The target is a DUF5618 family protein from a Cyclobacteriaceae bacterium.

Target sequence: MSTKEREGRYREAVRYLQNAGSILHDKAGKKDNRYLDEKYVRMACGTAYNGTLLALDTYLELKGKPIRKPRTGRVDVSDYRKNLSLVDKKLLNEFNTTYNILHLAGYYDGETKASVIRAGMESAIEIVNKIKPAGLEGLQLEQ

Starting minibinder sequence: MDKELEEYLKKARKHDPGFLSEDDPNYKSFMDVVNSPKYKELKAKAESPVELMRLIFKYMSEQAQ

In silico complex, binder last:
């Protein structure tokens, strides 16, 4: 993957996280630490989780531990865990926080407690900001 | 491991059988926290199993190099 392709993929990941934040802010509704529309919570969490994976794809490739993407099969999340464990254990732990909150609790289970979902969004943003490629220092996700 | 955490992990593993399995790179570190005195402190702070998981992973991250 060229530097230009990698930067484009990372910018796309940033847009995914921004879109997820917008869905939560503009569409889900919120009252008393709880989102009102579970459908938009599920959508935002899935979007943020997929954006996180997209950013990790570029990072792991740079670290010599790319994630294999079979043409007809789905990617196994255990490959992300394995490869992250080889390059950065702190990042692995933060990925597991993102996975647990955004993918399991938010996307699959429809968790609506806003403080929980916010913690997942913060975790995803921390990962994406931390693995930013060289040359994109001015690009920053806000909490 | 307490019943509430076991039930949460069982539910999570329906979606991802490899999540915190013995082959998961986080397995040993996770179980070390669960079996340590620190677990009671984290459990008391958590309002739900998902928050407990977050606190455990955060603590694991603080202990990592």
């Amino acid at each position: 993957m060229s530097t230009k392709e990698r930067e484009g993929r990372y910018r796309e990941a940033v847009r995914y996280l921004q879109n997820a934040g917008s869905i939560l802010h503009d569409k889900a509704g919120k009252k008393d630490n709880r989102y009102l529309d579970e459908k938009y919570v599920r959508m935002a969490c899935g979007t943020a989780y997929n954006g996180t994976l997209l950013a990790l794809d570029t990072y792991l490739e740079l670290k010599g531990k790319p994630i294999r993407k079979p043409r007809t099969g789905r990617v196994d999340v255990s490959d992300y865990r394995k490869n992250l464990s080889l390059v950065d254990k702190k990042l692995l732990n933060e990925f597991n926080t993102t996975y647990n909150i955004l993918h399991l609790a938010g996307y699959y289970d429809g968790e609506t407690k806003a403080s929980v979902i916010r913690a997942g969004m913060e975790s995803a943003i921390e990962i994406v900001n931390k693995i930013k490629p060289a040359g994109l220092e001015g690009l920053q996700l806000e909490q | 491991m307490d019943k509430e955490l076991e039930e949460y992990l069982k539910k999570a593993r329906k979606h991802d059988p490899g999540f915190l399995s013995e082959d998961d790179p986080n397995y040993k570190s996770f179980m070390d926290v669960v079996n340590s005195p620190k677990y009671k402190e984290l459990k008391a702070k958590a309002e739900s199993p998902v928050e407990l998981m977050r606190l455990i992973f955060k603590y694991m991250s603080e202990q990592a190099q």

All structures and binding outcomes here are computed predictions, and none has been measured.

## Trial 1: F19Y and E47W

In the starting design, our first incumbent, loop residue F19 rests against target Y99 and L104, while E47 forms a salt bridge with target K113. It would seem that F19Y and E47W leave predicted affinity lower.

Y19 hydrogen-bonds to target N100 but leaves L104, and binder Y8 loses its own bond to that asparagine. W47 lies against target K113 and V116, while binder V50 loses that valine. Salt bridges vanish at binder positions 47 and 24, which may outweigh the new packing.

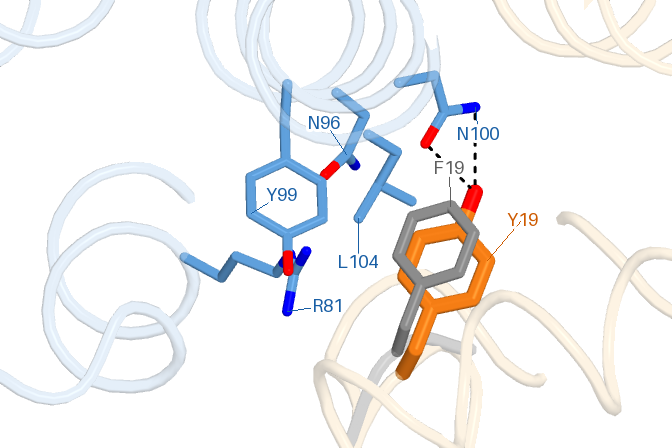
F19Y beside target Y99, N100 and L104, with the old side chain gray, the new one orange and target residues blue. Throughout, dashed lines are the polar contacts of just the one model drawn; the discussion ignores those that don't recur across predictions.

## Trial 2: P25F and A64D

Binder loop residue P25 touches target R81 and S85, and A64, near the C-terminus, touches target K90. Adding P25F and A64D is expected to make binding far weaker.

F25 trades target R81 for K82, binder D24 loses its bridge to that arginine, and D64 only grazes the nearby target lysines. The rigid proline may help hold the loop in place.

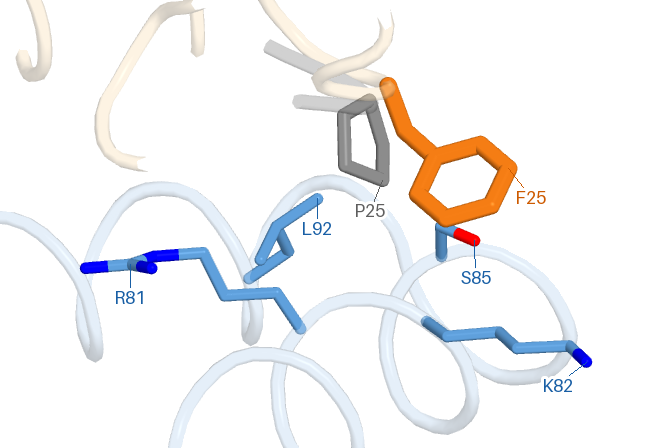
P25F with target R81, K82, S85 and L92.

## Trial 3: H15L and V50E

H15, in the binder's first helix, leans on target L104 and Y108, and V50, in its fourth, meets target V116. For H15L with V50E, the prediction is that binding worsens sharply.

The variant cannot be placed reliably on the target, so contacts offer no explanation. One plausible cost is putting a charge against a hydrophobic patch.

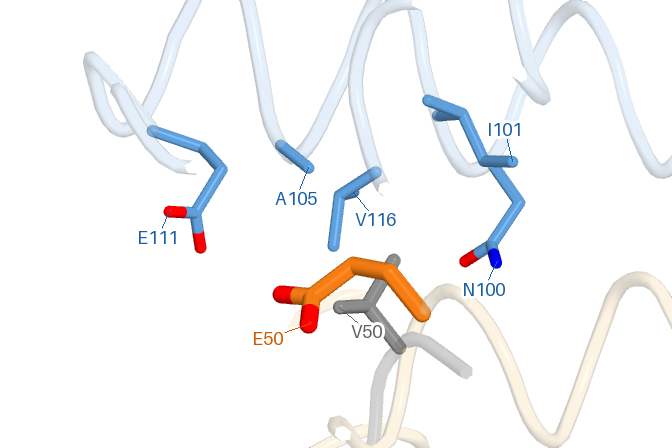
V50E with target I101, E111 and V116.

## Trial 4: D24T and R54L

The binder's loop residue D24 pairs with target R81, while R54 on helix 4 lies along target T97 and I101. With D24T and R54L, modelled engagement with the target fades markedly.

L54 finds target I101 and A119, but T24 makes no lasting contact. Binder P25 slips off target R81, and binder D16 loses its hydrogen bond to target Y99, suggesting that the loop has loosened.

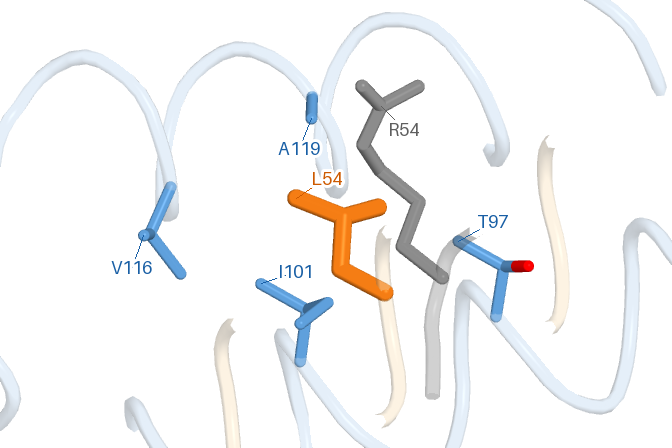
R54L with target T97, I101 and A119.

## Trial 5: D16P and F57I

Binder loop residue D16 bridges to target R81 and hydrogen-bonds to target Y99, while F57 on helix 4 covers target N96. Together, D16P and F57I greatly weaken predicted affinity.

No dependable model of this complex emerges. Proline cannot supply aspartate's polar contacts and isoleucine lacks a flat ring, so either could be responsible.

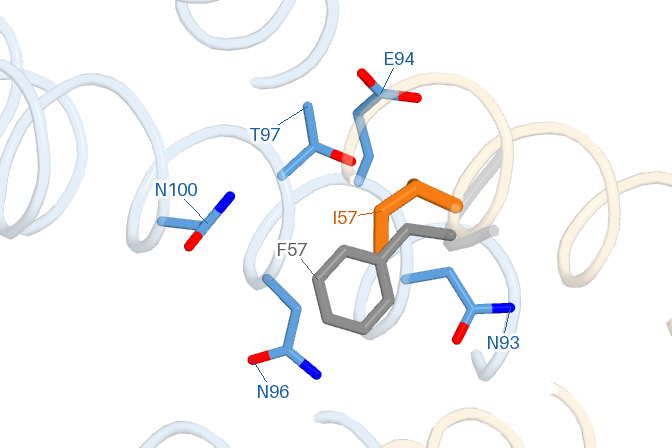
F57I near target N93, N96 and T97, with the variant laid onto the earlier design's pose.

## Trial 6: N26W and M60V

N26, in binder helix 2, touches target L92 and hydrogen-bonds to target N93, which M60 on helix 4 also contacts. N26W and M60V appear to leave computed affinity much lower.

W26 keeps target L92 and bonds to target N96 instead, while the shorter V60 hardly reaches target N93. Reduced contact there may be the cost, along with binder F19 leaving target L104.

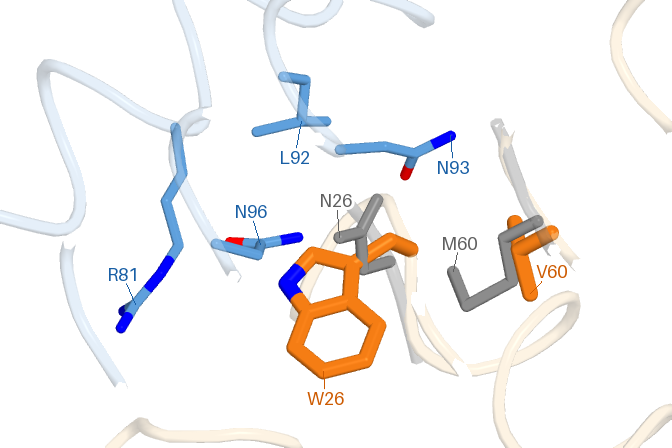
N26W and M60V with target L92, N93 and N96.

## Trial 7: G18T and S29D

Binder loop residue G18 only brushes target R81, and S29 on helix 2 has no consistent partner. Adding G18T and S29D is predicted to make binding tighter, and both enter the new incumbent.

T18 hydrogen-bonds to target R81, and D29 forms a salt bridge with target K89. Binder H15 and N26 also gain hydrogen bonds, to target D109 and N96 respectively. The pair probably helps by giving positive target residues new partners without sacrificing existing contacts.

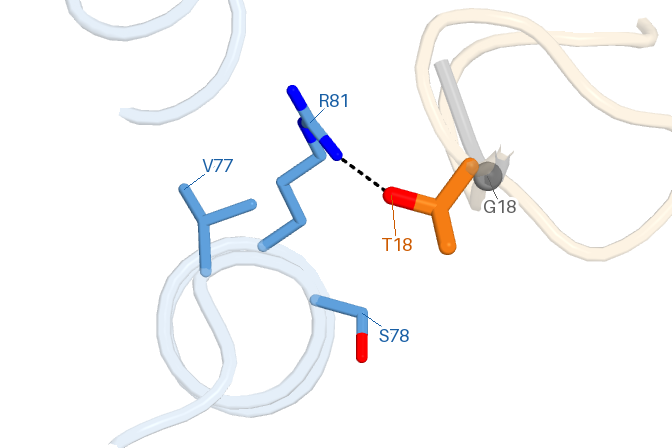
G18T with target V77, S78 and R81.

## Trial 8: F19N and E51Q

The incumbent's F19 sits against target Y99, N100 and L104, and E51 on helix 4 bridges to target K113 while touching V116. The forecast for F19N with E51Q is that binding worsens greatly.

N19 hydrogen-bonds to target R81 and N100 but gives up L104. Neutral Q51 keeps the packing and loses the salt bridge. New hydrogen bonds seem a poor exchange for an aromatic ring and a charge pair.

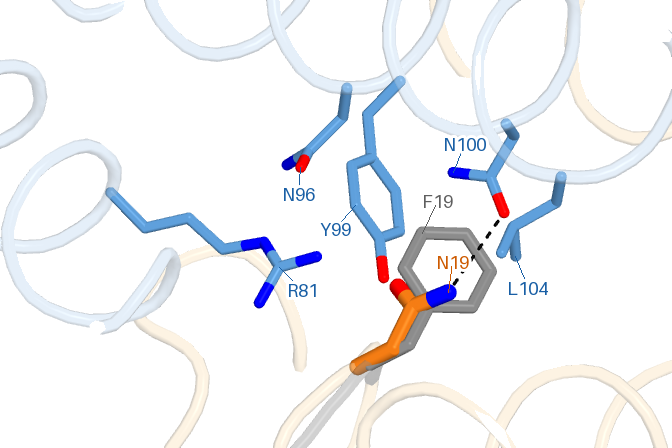
F19N with target R81, Y99, N100 and L104.

## Trial 9: D29S and Q63N

Binder D29 pairs with target K89, whereas Q63 on helix 4 has no regular contact. With D29S and Q63N, predicted engagement remains about steady, and the incumbent stays.

Neither new residue holds on to the target. The bridge therefore looks dispensable, which hints that G18T mattered more in trial 7.

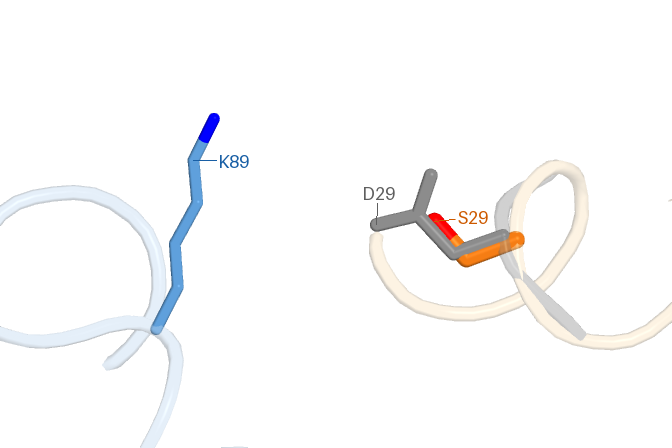
D29S with target K89.

## Trial 10: D24T and P25L

Binder D24 and P25 both meet target R81, with the proline also touching target S85. Combining D24T and P25L weakens computed affinity.

T24 again has no stable partner, L25 merely skims target K89, and binder D16 parts from target Y99. As in trials 2 and 4, the original pair seems to organize the loop, though neither position is changed alone.

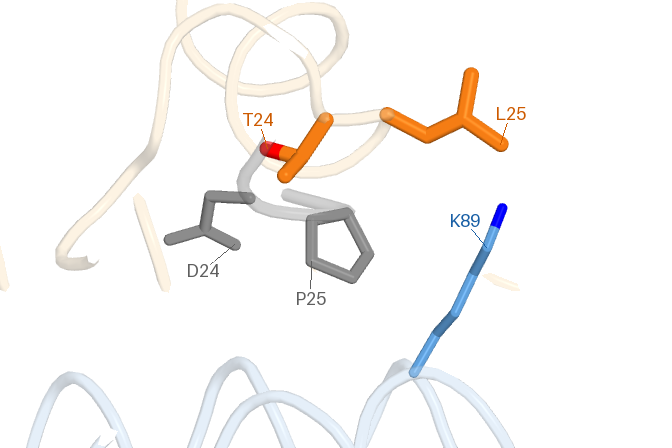
P25L and D24T near target K89, with the old binder laid onto the new pose.

## Trial 11: M53Y and F57Y

On binder helix 4, M53 contacts target N100 and F57 contacts target N96. It would seem that M53Y and F57Y leave modelled affinity lower.

Y57 keeps its partner, but Y53 scarcely meets target N100, and binder Y8 loses its hydrogen bond there. The bulkier, more polar side chains may fit this face less snugly.

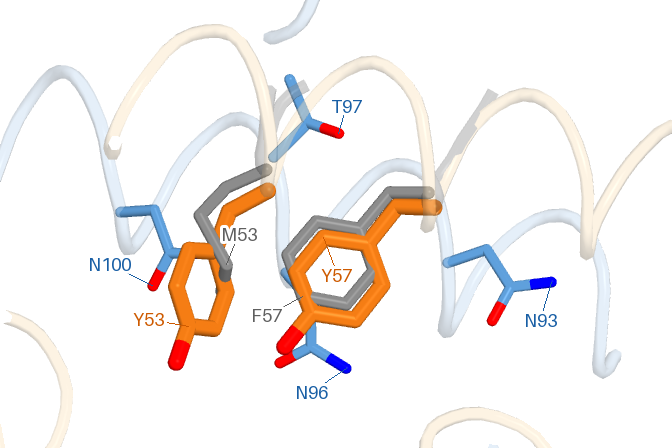
F57Y and M53Y with target N93, N96, T97 and N100.

## Trial 12: D29E and V50A

Binder D29 bridges to target K89, and V50 nestles against target V116. Adding D29E and V50A is expected to make binding much weaker.

E29 preserves the bridge. A50 makes a backbone hydrogen bond to target N100 but no longer touches V116. Since position 29 tolerates serine in trial 9, lost hydrophobic packing is the likelier cause.

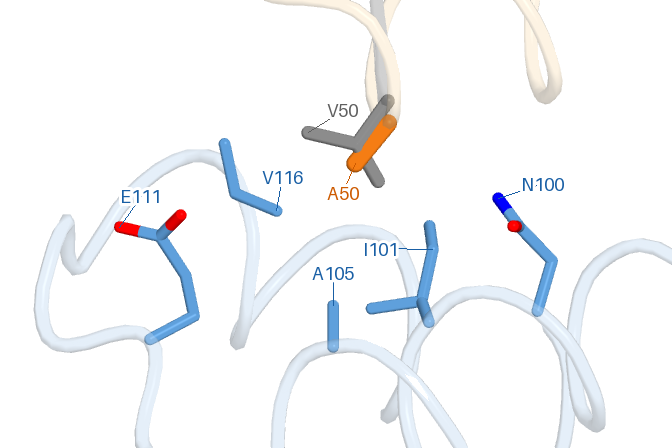
V50A with target N100, I101 and V116.

## Trial 13: A12Q and F19W

A12 on binder helix 1 just reaches target L104, and F19 contacts target Y99, N100 and L104. For A12Q with F19W, the prediction is that binding improves, so both substitutions carry forward.

Q12 rests on target L104 and hydrogen-bonds to target N100, replacing the bond from binder Y8. W19 keeps the phenylalanine's partners and adds target R81 and N96. Unlike tyrosine or asparagine, it extends its reach without abandoning target L104. These gains apparently outweigh the loss of binder D29's bridge and binder N26's bond to target N96.

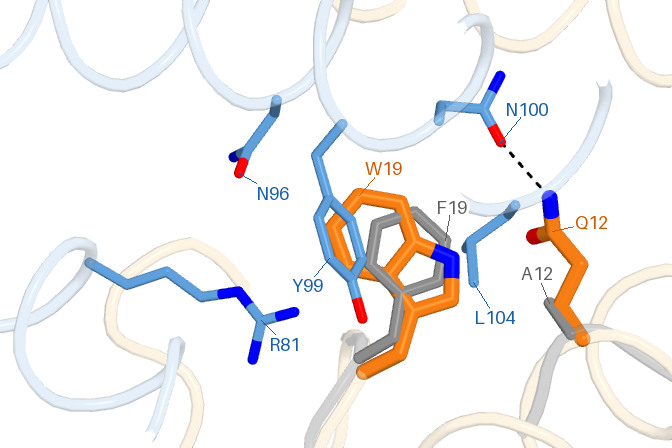
F19W and A12Q with target R81, N96, Y99, N100 and L104.

## Trial 14: E51I and F57L

Binder E51 engages target K113 and V116, while F57 lies over target N96. The E51I and F57L variant's predicted engagement fades steeply.

I51 retains target V116 without the salt bridge, L57 touches target N96 and T97, and binder T18 loses its bond to target R81. As in trial 8, the missing charge may matter, but so may the missing ring.

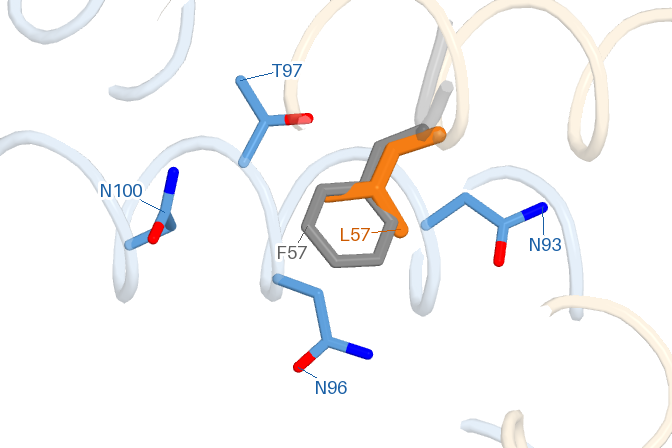
F57L with target N96, T97 and N100.

## Trial 15: N26S and A64I

Binder N26 contacts target L92 and N93, and A64 now touches target K89 and K90. Together, N26S and A64I improve predicted affinity, and this variant becomes the incumbent.

S26 hydrogen-bonds to target N96, and I64 lies against the same lysines. Binder D29 regains its bridge, and binder S61 bonds to target N93. Serine may fit more easily than trial 6's tryptophan, while isoleucine may cover more of the lysines' hydrocarbon stems.

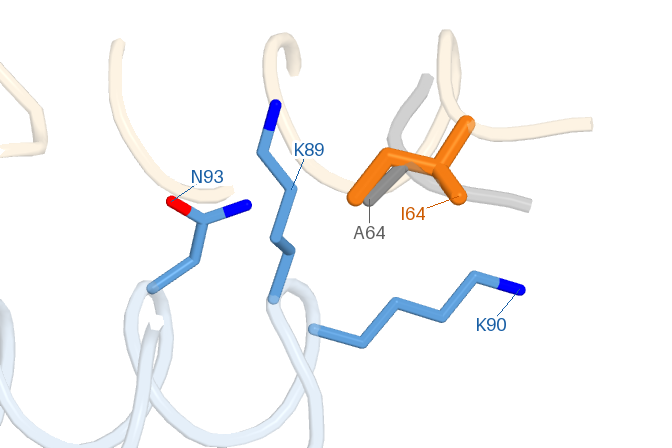
A64I with target K89, K90 and N93.

## Trial 16: V50I and M53L

Binder V50 touches target V116, and M53 touches target N100. V50I and M53L seem to leave predicted affinity about where it was, so neither is kept.

I50 adds target I101, but L53 makes only glancing contact with target N100, and binder E51 loses target K113 and V116. The gains and losses plausibly cancel.

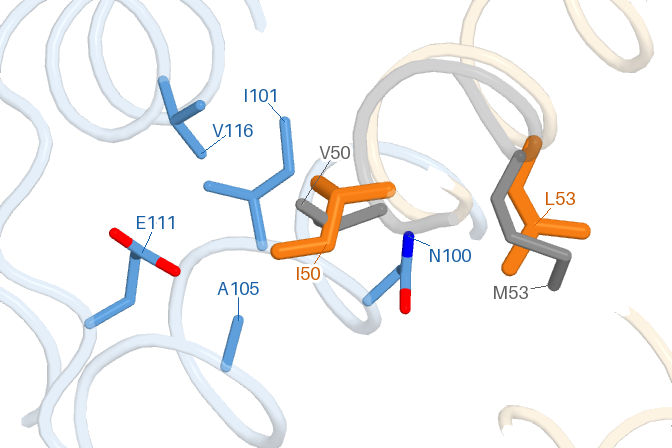
V50I and M53L with target N100, I101 and V116.

## What the predictions favor

The best design carries A12Q, G18T, F19W, N26S, S29D and A64I. It is predicted to bind far better than the start, with a confidently modelled interface.

Final sequence: MDKELEEYLKKQRKHDPTWLSEDDPSYKDFMDVVNSPKYKELKAKAESPVELMRLIFKYMSEQIQ

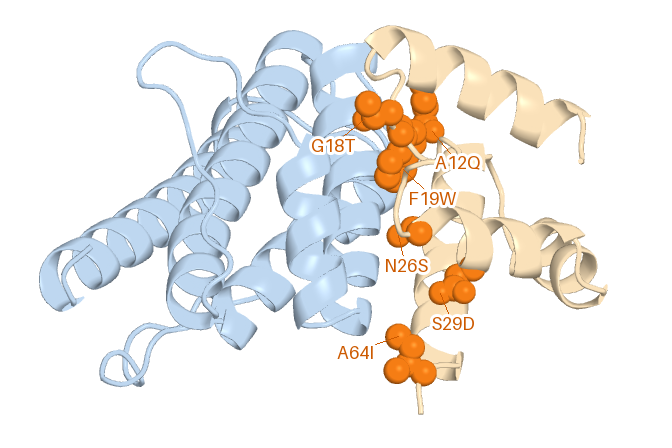
The final complex, with the target pale blue, the binder pale orange and side chains that differ from the start as orange spheres.

Because the substitutions come in pairs, preferences at single positions are inferences. The predictions favor a large aromatic, tryptophan, at binder position 19, spanning the target from R81 to L104, with binder Q12 and H15 adding packing and hydrogen bonds nearby. They also favor surrounding target R81 with the binder's acidic D16 and D24, polar T18 and rigid P25.

Along the binder's fourth helix and flanking loops, they favor acids at 47 and 51 for target K113, valine or isoleucine at 50 for target V116, and M53, F57 and M60 against the target's row of asparagines. A small polar residue at binder position 26 works well alongside a hydrophobic one at 64, while the acid at 29 looks optional.

The binder changes to avoid, on these predictions, are disturbing D24 and P25, removing the acids facing target R81 or K113, shrinking or charging position 50, replacing F57, and trading the packing on target L104 for extra hydrogen bonds.